Fitting an antibody to a DUF4177 domain-containing protein

An aspartate flanked by arginines and a lysine marks the helical binding site on our target, a DUF4177 domain-containing protein from a Flavobacteriales bacterium. The binder is an antibody Fv. All structures and binding effects here are computed, not measured.

Target: MAQTRPAPKKAVDRKPATKDNIRQEKPTVYSYMIMEVVEVKSKKEPTVLQFKFESLDRRISDKYQNSFKNVKTVIDALNKLGQRGWELVSVENRRYFLKNKFVAKRP

Starting design: VH: QVQLVQSGAEVKKPGSSVKVSCKAFGGTSDVFAVSWVRQAPGQGLEWMGRILPVYDITNYAQKFQGRVTLIADKSTNTAYMELSSLRSEDTAVYYCAGDGVTDDDDIEEIWGQGTMVTVSS VL: DIQMTQSPSSLSASVGDRVTITCRASQGIFNLLAWYQQKPEKAPKSLIYAASTLQSGVPSRFSGSGSGTDFTLTISSLQPEDFATYYCQQLLSDPYTFGGGTKVEIK

Numbering is sequential along each chain. Heavy-chain and light-chain residues belong to the antibody, and each mutant is compared with the parent, the best design so far.

Problem. Heavy-chain Val101 and Ile107 rest against target Lys63, Ile107 also meets target Arg59, and heavy-chain Asp106 pairs with target Lys105. How is binding affected by V101E, D106W and I107D?

Solution. Very negatively, by prediction, with no reliable bound structure. Losing hydrophobic contacts and a salt bridge together probably outweighs any attraction between the new acids and this basic surface.

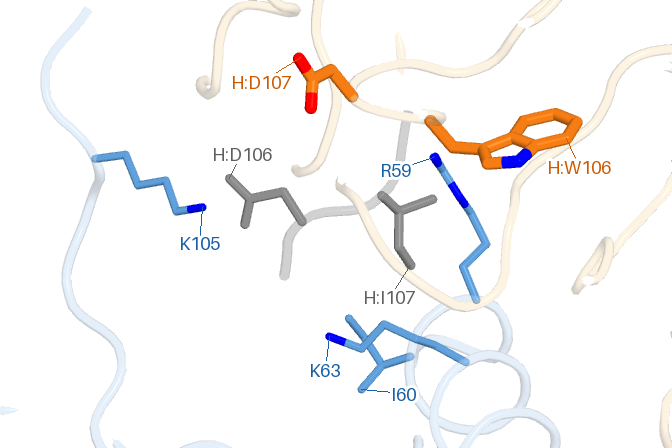
Heavy-chain I107D and D106W overlaid on the parent's pose, with old side chains gray, new ones orange, and target Arg59, Ile60, Lys63 and Lys105 blue. These views use one predicted model apiece and draw its polar contacts as dashes; only those that persist from model to model count as bonds in the text.

Problem. Heavy-chain Ile57 makes no steady contact, light-chain Tyr49 grazes target Arg59 and Lys105, and light-chain Asp94 pairs with target Arg58. Should we expect I57T, Y49F and D94E to leave binding intact, or change it?

Solution. Change it for the better, predictions say, so this becomes the parent. Thr57 brushes target Arg58 and Phe49 grazes Arg59. Glu94 keeps the salt bridge, perhaps at a more comfortable reach, although light-chain Tyr96 loses its hydrogen bond to Arg58. No single mutation can take the credit.

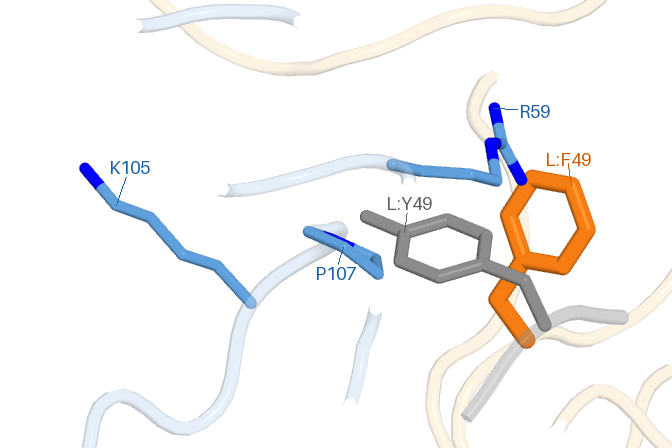
Light-chain Y49F beside target Arg59 and Lys105.

Problem. Heavy-chain Phe32 lies against target Asp62, Lys63 and Asn66, heavy-chain Asp99 pairs with target Arg59, and light-chain Leu54 has no steady partner. Verdict on F32L, D99N and L54N?

Solution. Predicted to be severely detrimental, leaving no dependable complex. Removing both an aromatic face and the charge opposite Arg59 is the likely cost.

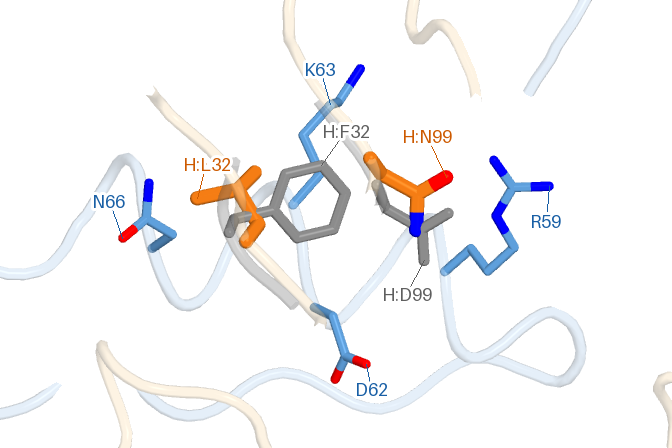
Heavy-chain F32L and D99N on the parent's pose, with target Arg59, Asp62, Lys63 and Asn66.

Problem. Heavy-chain Asp106 now only skims target Lys105. Light-chain Leu32 contacts target Leu56 and Asp57, while light-chain Tyr96 brushes target Arg58. Should D106E, L32F and Y96F go into affinity maturation?

Solution. No; modelled binding is much weaker. Glu106 gains a salt bridge to Lys105 and Phe32 keeps leucine's partners, but the antibody shifts, Phe96 loses contact, and heavy-chain Asn59 loses its hydrogen bond to Arg58. A looser hold on that arginine may contribute.

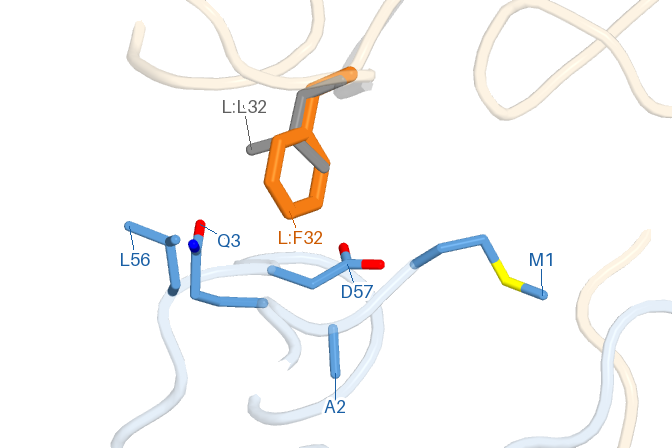
Light-chain L32F beside target Leu56 and Asp57.

Problem. Heavy-chain Ile107 nestles among target Arg59, Ile60 and Lys63, whereas heavy-chain Asp104 and light-chain Gln55 lack steady contacts. How is binding affected by I107S, D104E and Q55W?

Solution. Very negatively in the prediction, which cannot place the antibody confidently. Serine is probably too small and polar to cover Ile60 and the hydrocarbon stems of its basic neighbours.

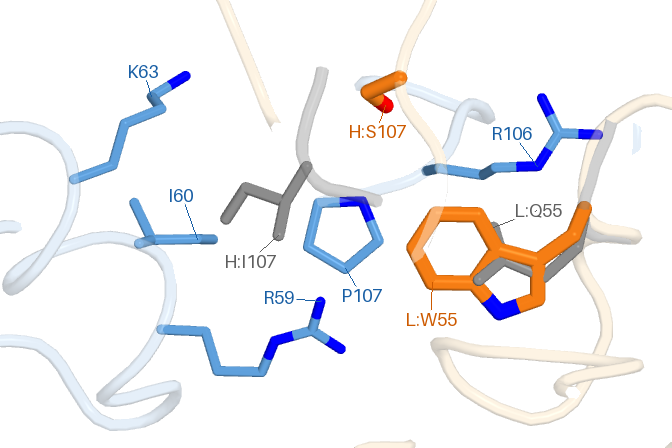
Heavy-chain I107S and light-chain Q55W on the parent's pose, with target Arg59, Ile60 and Lys63.

Problem. Heavy-chain Phe32 covers target Asp62, Lys63 and Asn66, while heavy-chain Asp106 and Glu109 graze target Lys105 and Arg59, respectively. Should we expect F32Y, D106E and E109Q to change binding?

Solution. Yes, for the worse, as modelled. Tyr32 keeps the ring's contacts and hydrogen-bonds to the Arg59 backbone, but the antibody moves and Glu106 loses touch. The new bond may not repay the cost of taking a hydroxyl out of water.

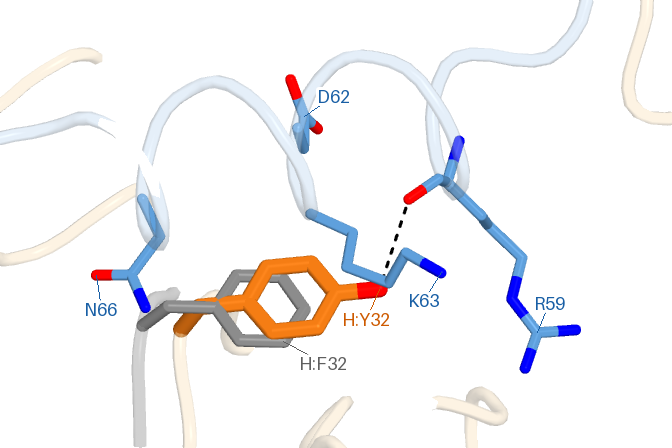
Heavy-chain F32Y among target Arg59, Asp62, Lys63 and Asn66.

Problem. Heavy-chain Ile107 touches target Arg59, Ile60 and Lys63; light-chain Asn31 and Ser52 have no steady partners. Verdict on I107N, N31G and S52Y?

Solution. Strongly detrimental by computation, with no trustworthy bound arrangement. Asparagine is near isoleucine in size, which suggests that position 107 needs hydrophobic character as well as bulk.

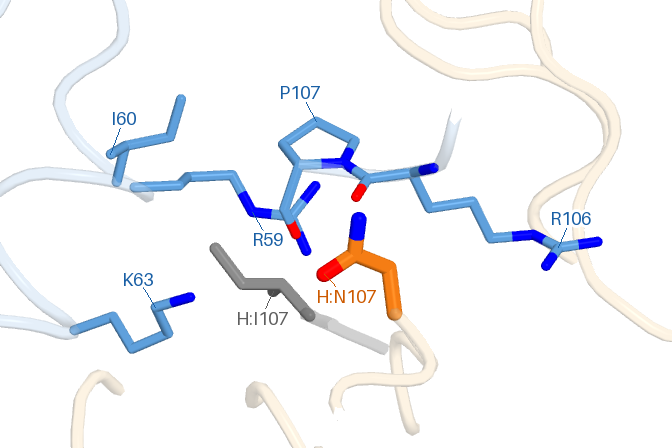
Heavy-chain I107N on the parent's pose, with target Arg59, Ile60 and Lys63.

Problem. Heavy-chain Leu52 meets target Asp62 and Gln65, light-chain Thr53 meets target Lys105, and light-chain Leu54 makes no lasting contact. Should L52F, T53I and L54I go into affinity maturation?

Solution. No; they are predicted to undermine binding badly. Without a reliable complex, contacts cannot tell us which mutation is responsible.

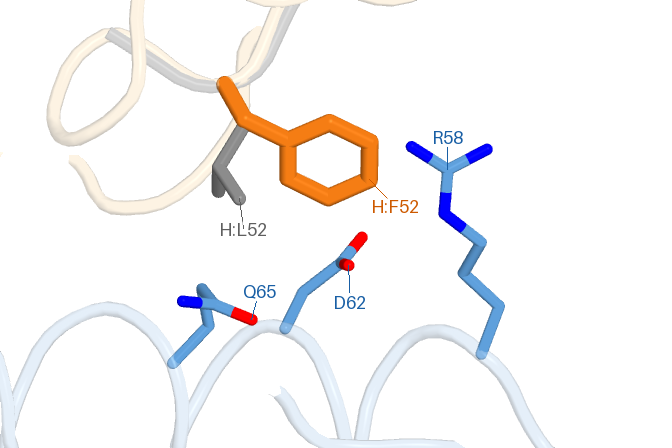
Heavy-chain L52F on the parent's pose, with target Arg58, Asp62 and Gln65.

Problem. Heavy-chain Asp105 forms salt bridges with target Lys63 and Arg84, plus a backbone hydrogen bond to Lys63. Light-chain Phe30 leans on target Leu56, and light-chain Tyr96 skims target Arg58. How is binding affected by D105P, F30S and Y96L?

Solution. Very negatively, according to the model, and no convincing complex emerges. Proline removes the charge and may distort the loop, while serine probably uncovers Leu56.

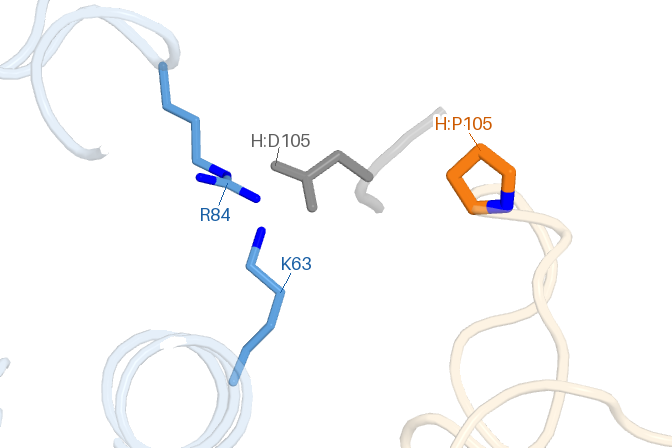
Heavy-chain D105P on the parent's pose, with target Lys63 and Arg84.

Problem. Heavy-chain Arg50 pairs with target Asp62 but sits near the like-charged target Arg58. Heavy-chain Leu52 touches target Asp62 and Gln65; light-chain Leu54 lacks a partner. Should we expect R50Q, L52N and L54Q to change binding?

Solution. Yes, much for the worse, with no secure placement predicted. Any relief from repulsion seems small beside losing the salt bridge and hydrophobic cover at Asp62.

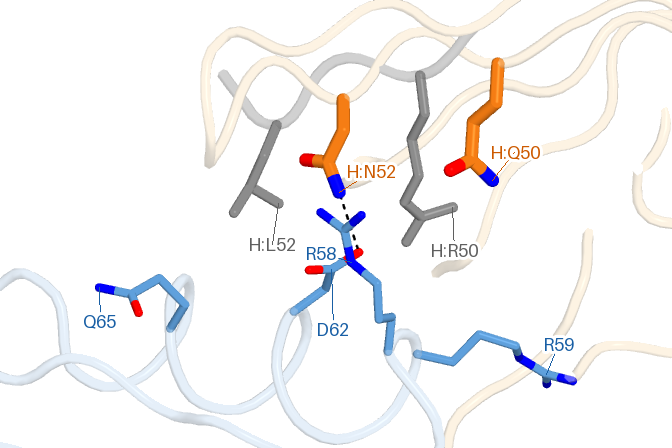
Heavy-chain R50Q and L52N near target Arg58, Asp62 and Gln65.

Problem. Heavy-chain Tyr55 rests on target Gln50 and Gln65, and heavy-chain Ile107 on target Arg59, Ile60 and Lys63. Light-chain Ser52 has no steady contact. Verdict on Y55F, I107V and S52Y?

Solution. Neutral by prediction, so the parent stays. In a shifted pose, Phe55 meets target Gln65, Asn66 and Lys69, and Tyr52 reaches target Ala104. Val107 still contacts Arg59 and Lys63, adding a backbone hydrogen bond to Arg59. A smaller branched hydrophobe apparently suffices.

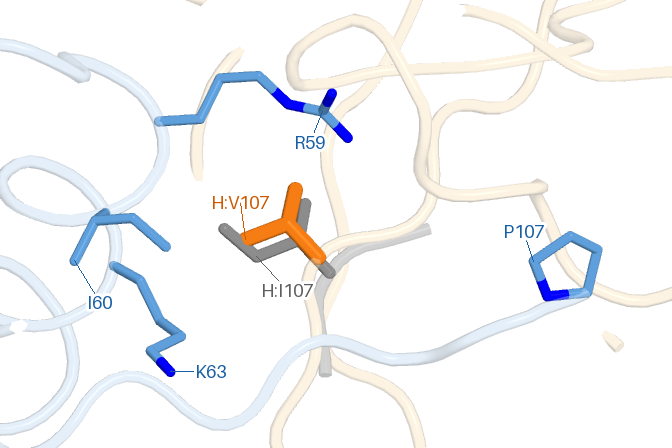
Heavy-chain I107V beside target Arg59, Ile60 and Lys63.

Problem. In the heavy chain, Phe32 contacts target Asp62, Lys63 and Asn66, Tyr55 contacts target Gln50 and Gln65, and Asp106 grazes target Lys105. Should F32Y, Y55K and D106E go into affinity maturation?

Solution. No; predicted binding weakens. Tyr32 again bonds to the target's Arg59 backbone and Glu106 pairs with Lys105, but Lys55 keeps only Gln65. Losing that ring may matter, though F32Y and D106E have also fared poorly together without Y55K.

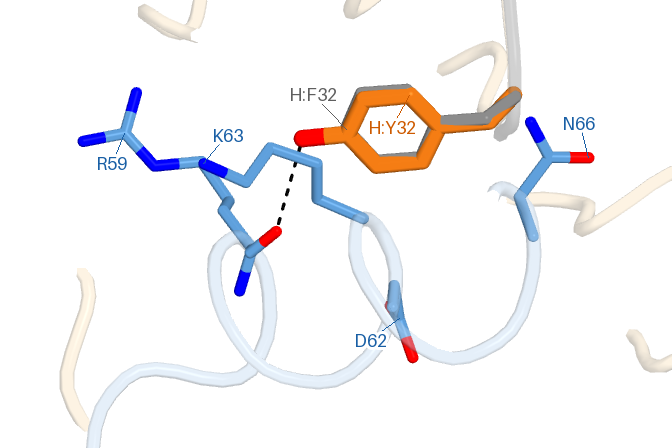
Heavy-chain F32Y with target Arg59, Asp62, Lys63 and Asn66.

Problem. Light-chain Leu32 sits against target Leu56 and Asp57; light-chain Ser52 and heavy-chain Asp104 lack steady partners. How is binding affected by L32Y, S52N and D104N?

Solution. Very negatively, as computed. The antibody shifts, Tyr32 loses Leu56, and neither asparagine finds a partner. Together with light-chain L32F, this suggests that rings fit poorly here, though losing negative charge could also hurt.

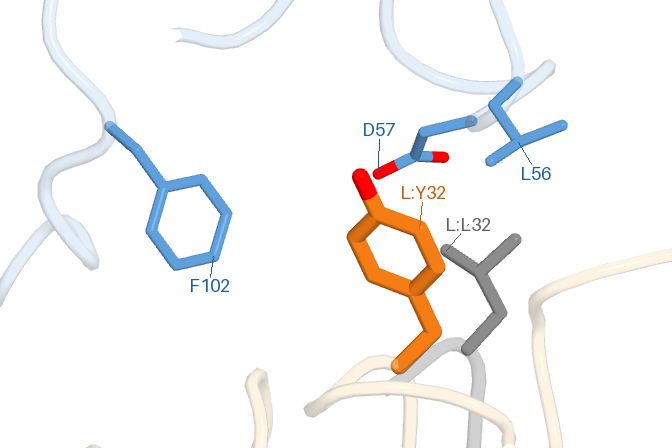
Light-chain L32Y near target Leu56, Asp57 and Phe102.

Problem. In the heavy chain, Pro53 makes no steady contact, Val54 touches target Gln65, Asn66 and Lys69, and Glu109 brushes target Arg59. Should we expect P53K, V54L and E109Q to change binding?

Solution. Yes, for the better in the prediction, making this the parent. The pose adjusts, with Leu54 against Gln65 and Lys69, while Lys53 and Gln109 have no steady partners. Replacing proline may let the loop settle differently, but the contacts offer no clear explanation.

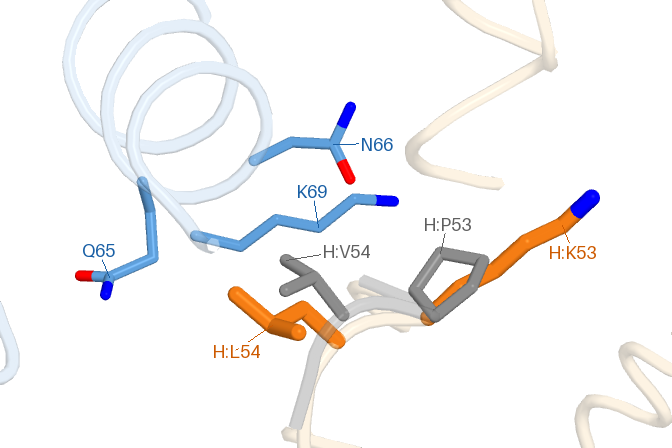
Heavy-chain V54L and P53K with target Gln65, Asn66 and Lys69.

Problem. Heavy-chain Leu52 lies on target Asp62 and Gln65, while heavy-chain Gly100 and Asp103 make no lasting contacts. Verdict on L52F, G100R and D103E?

Solution. Beneficial by prediction, and all three enter the parent. Phe52 extends its contacts to target Asn66, and heavy-chain Tyr55 gains a hydrogen bond to Gln65. Arg100 and Glu103 stay unengaged. Broader coverage of the helix may help, but L52F also appeared in a much poorer mutant, so context seems to matter.

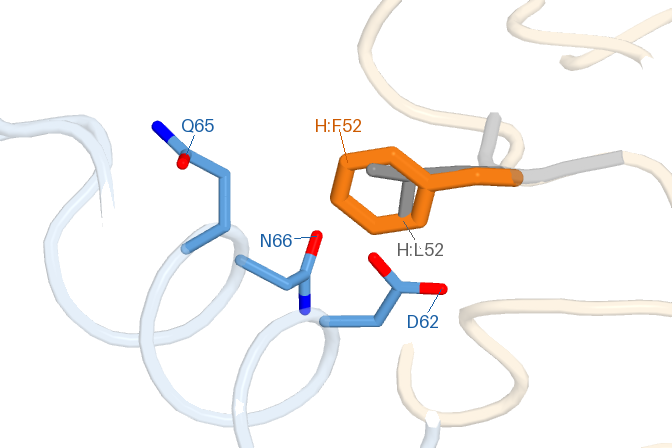
Heavy-chain L52F beside target Asp62, Gln65 and Asn66.

Problem. Heavy-chain Phe52 spans target Asp62, Gln65 and Asn66, heavy-chain Leu54 meets target Gln65 and Lys69, and light-chain Thr53 skims target Ala104. Should F52N, L54V and T53R go into affinity maturation?

Solution. No; binding is expected to suffer. Asn52 hydrogen-bonds to Asp62 but loses the ring's other partners, Val54 trades Lys69 for Asn66, and Arg53 finds no partner. Heavy-chain Tyr55 also loses its bond to Gln65. The smaller side chains probably cover the helix less well.

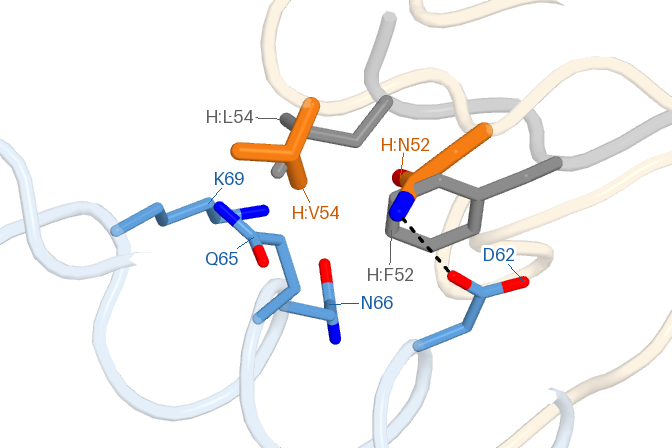
Heavy-chain L54V and F52N with target Asp62, Gln65, Asn66 and Lys69.

The best design carries heavy-chain L52F, P53K, V54L, I57T, G100R, D103E and E109Q with light-chain Y49F and D94E. It is predicted to bind far better than the start, through a confidently modelled interface.

Final design: VH: QVQLVQSGAEVKKPGSSVKVSCKAFGGTSDVFAVSWVRQAPGQGLEWMGRIFKLYDTTNYAQKFQGRVTLIADKSTNTAYMELSSLRSEDTAVYYCAGDRVTEDDDIEQIWGQGTMVTVSS VL: DIQMTQSPSSLSASVGDRVTITCRASQGIFNLLAWYQQKPEKAPKSLIFAASTLQSGVPSRFSGSGSGTDFTLTISSLQPEDFATYYCQQLLSEPYTFGGGTKVEIK

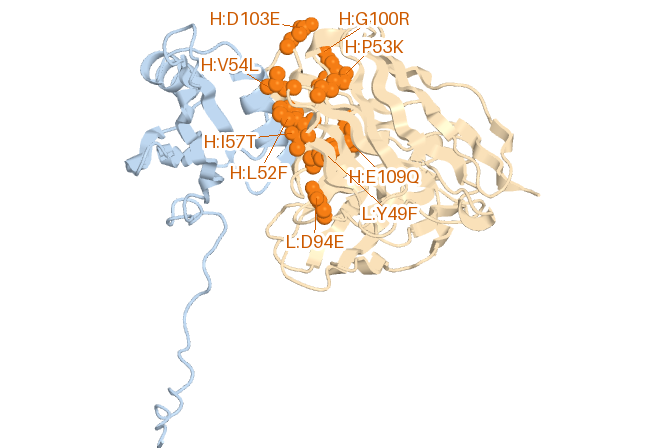
The final complex, with the target pale blue, the antibody pale orange, and side chains that differ from the start as orange spheres.

What does this target want? The predictions favor matched charges: heavy-chain Arg50 opposite target Asp62, heavy-chain Asp105 opposite target Lys63 and Arg84, and light-chain Glu94 opposite target Arg58, which also hydrogen-bonds to heavy-chain Asn59.

They also favor hydrophobic cover. Heavy-chain Phe32, Phe52 and Leu54, with a ring at 55, lie along the target from Asp62 to Lys69. Heavy-chain Val101 meets target Lys63, and isoleucine or valine at heavy-chain 107 suits the stems of target Arg59 and Lys63. Light-chain Phe30 and Leu32 cover target Leu56.

The predictions discourage polar residues at heavy-chain 52 or 107, rings at light-chain 32, heavy-chain F32Y combined with D106E, and removal of the central salt bridges. Because the mutations come in groups, each of these preferences remains an inference.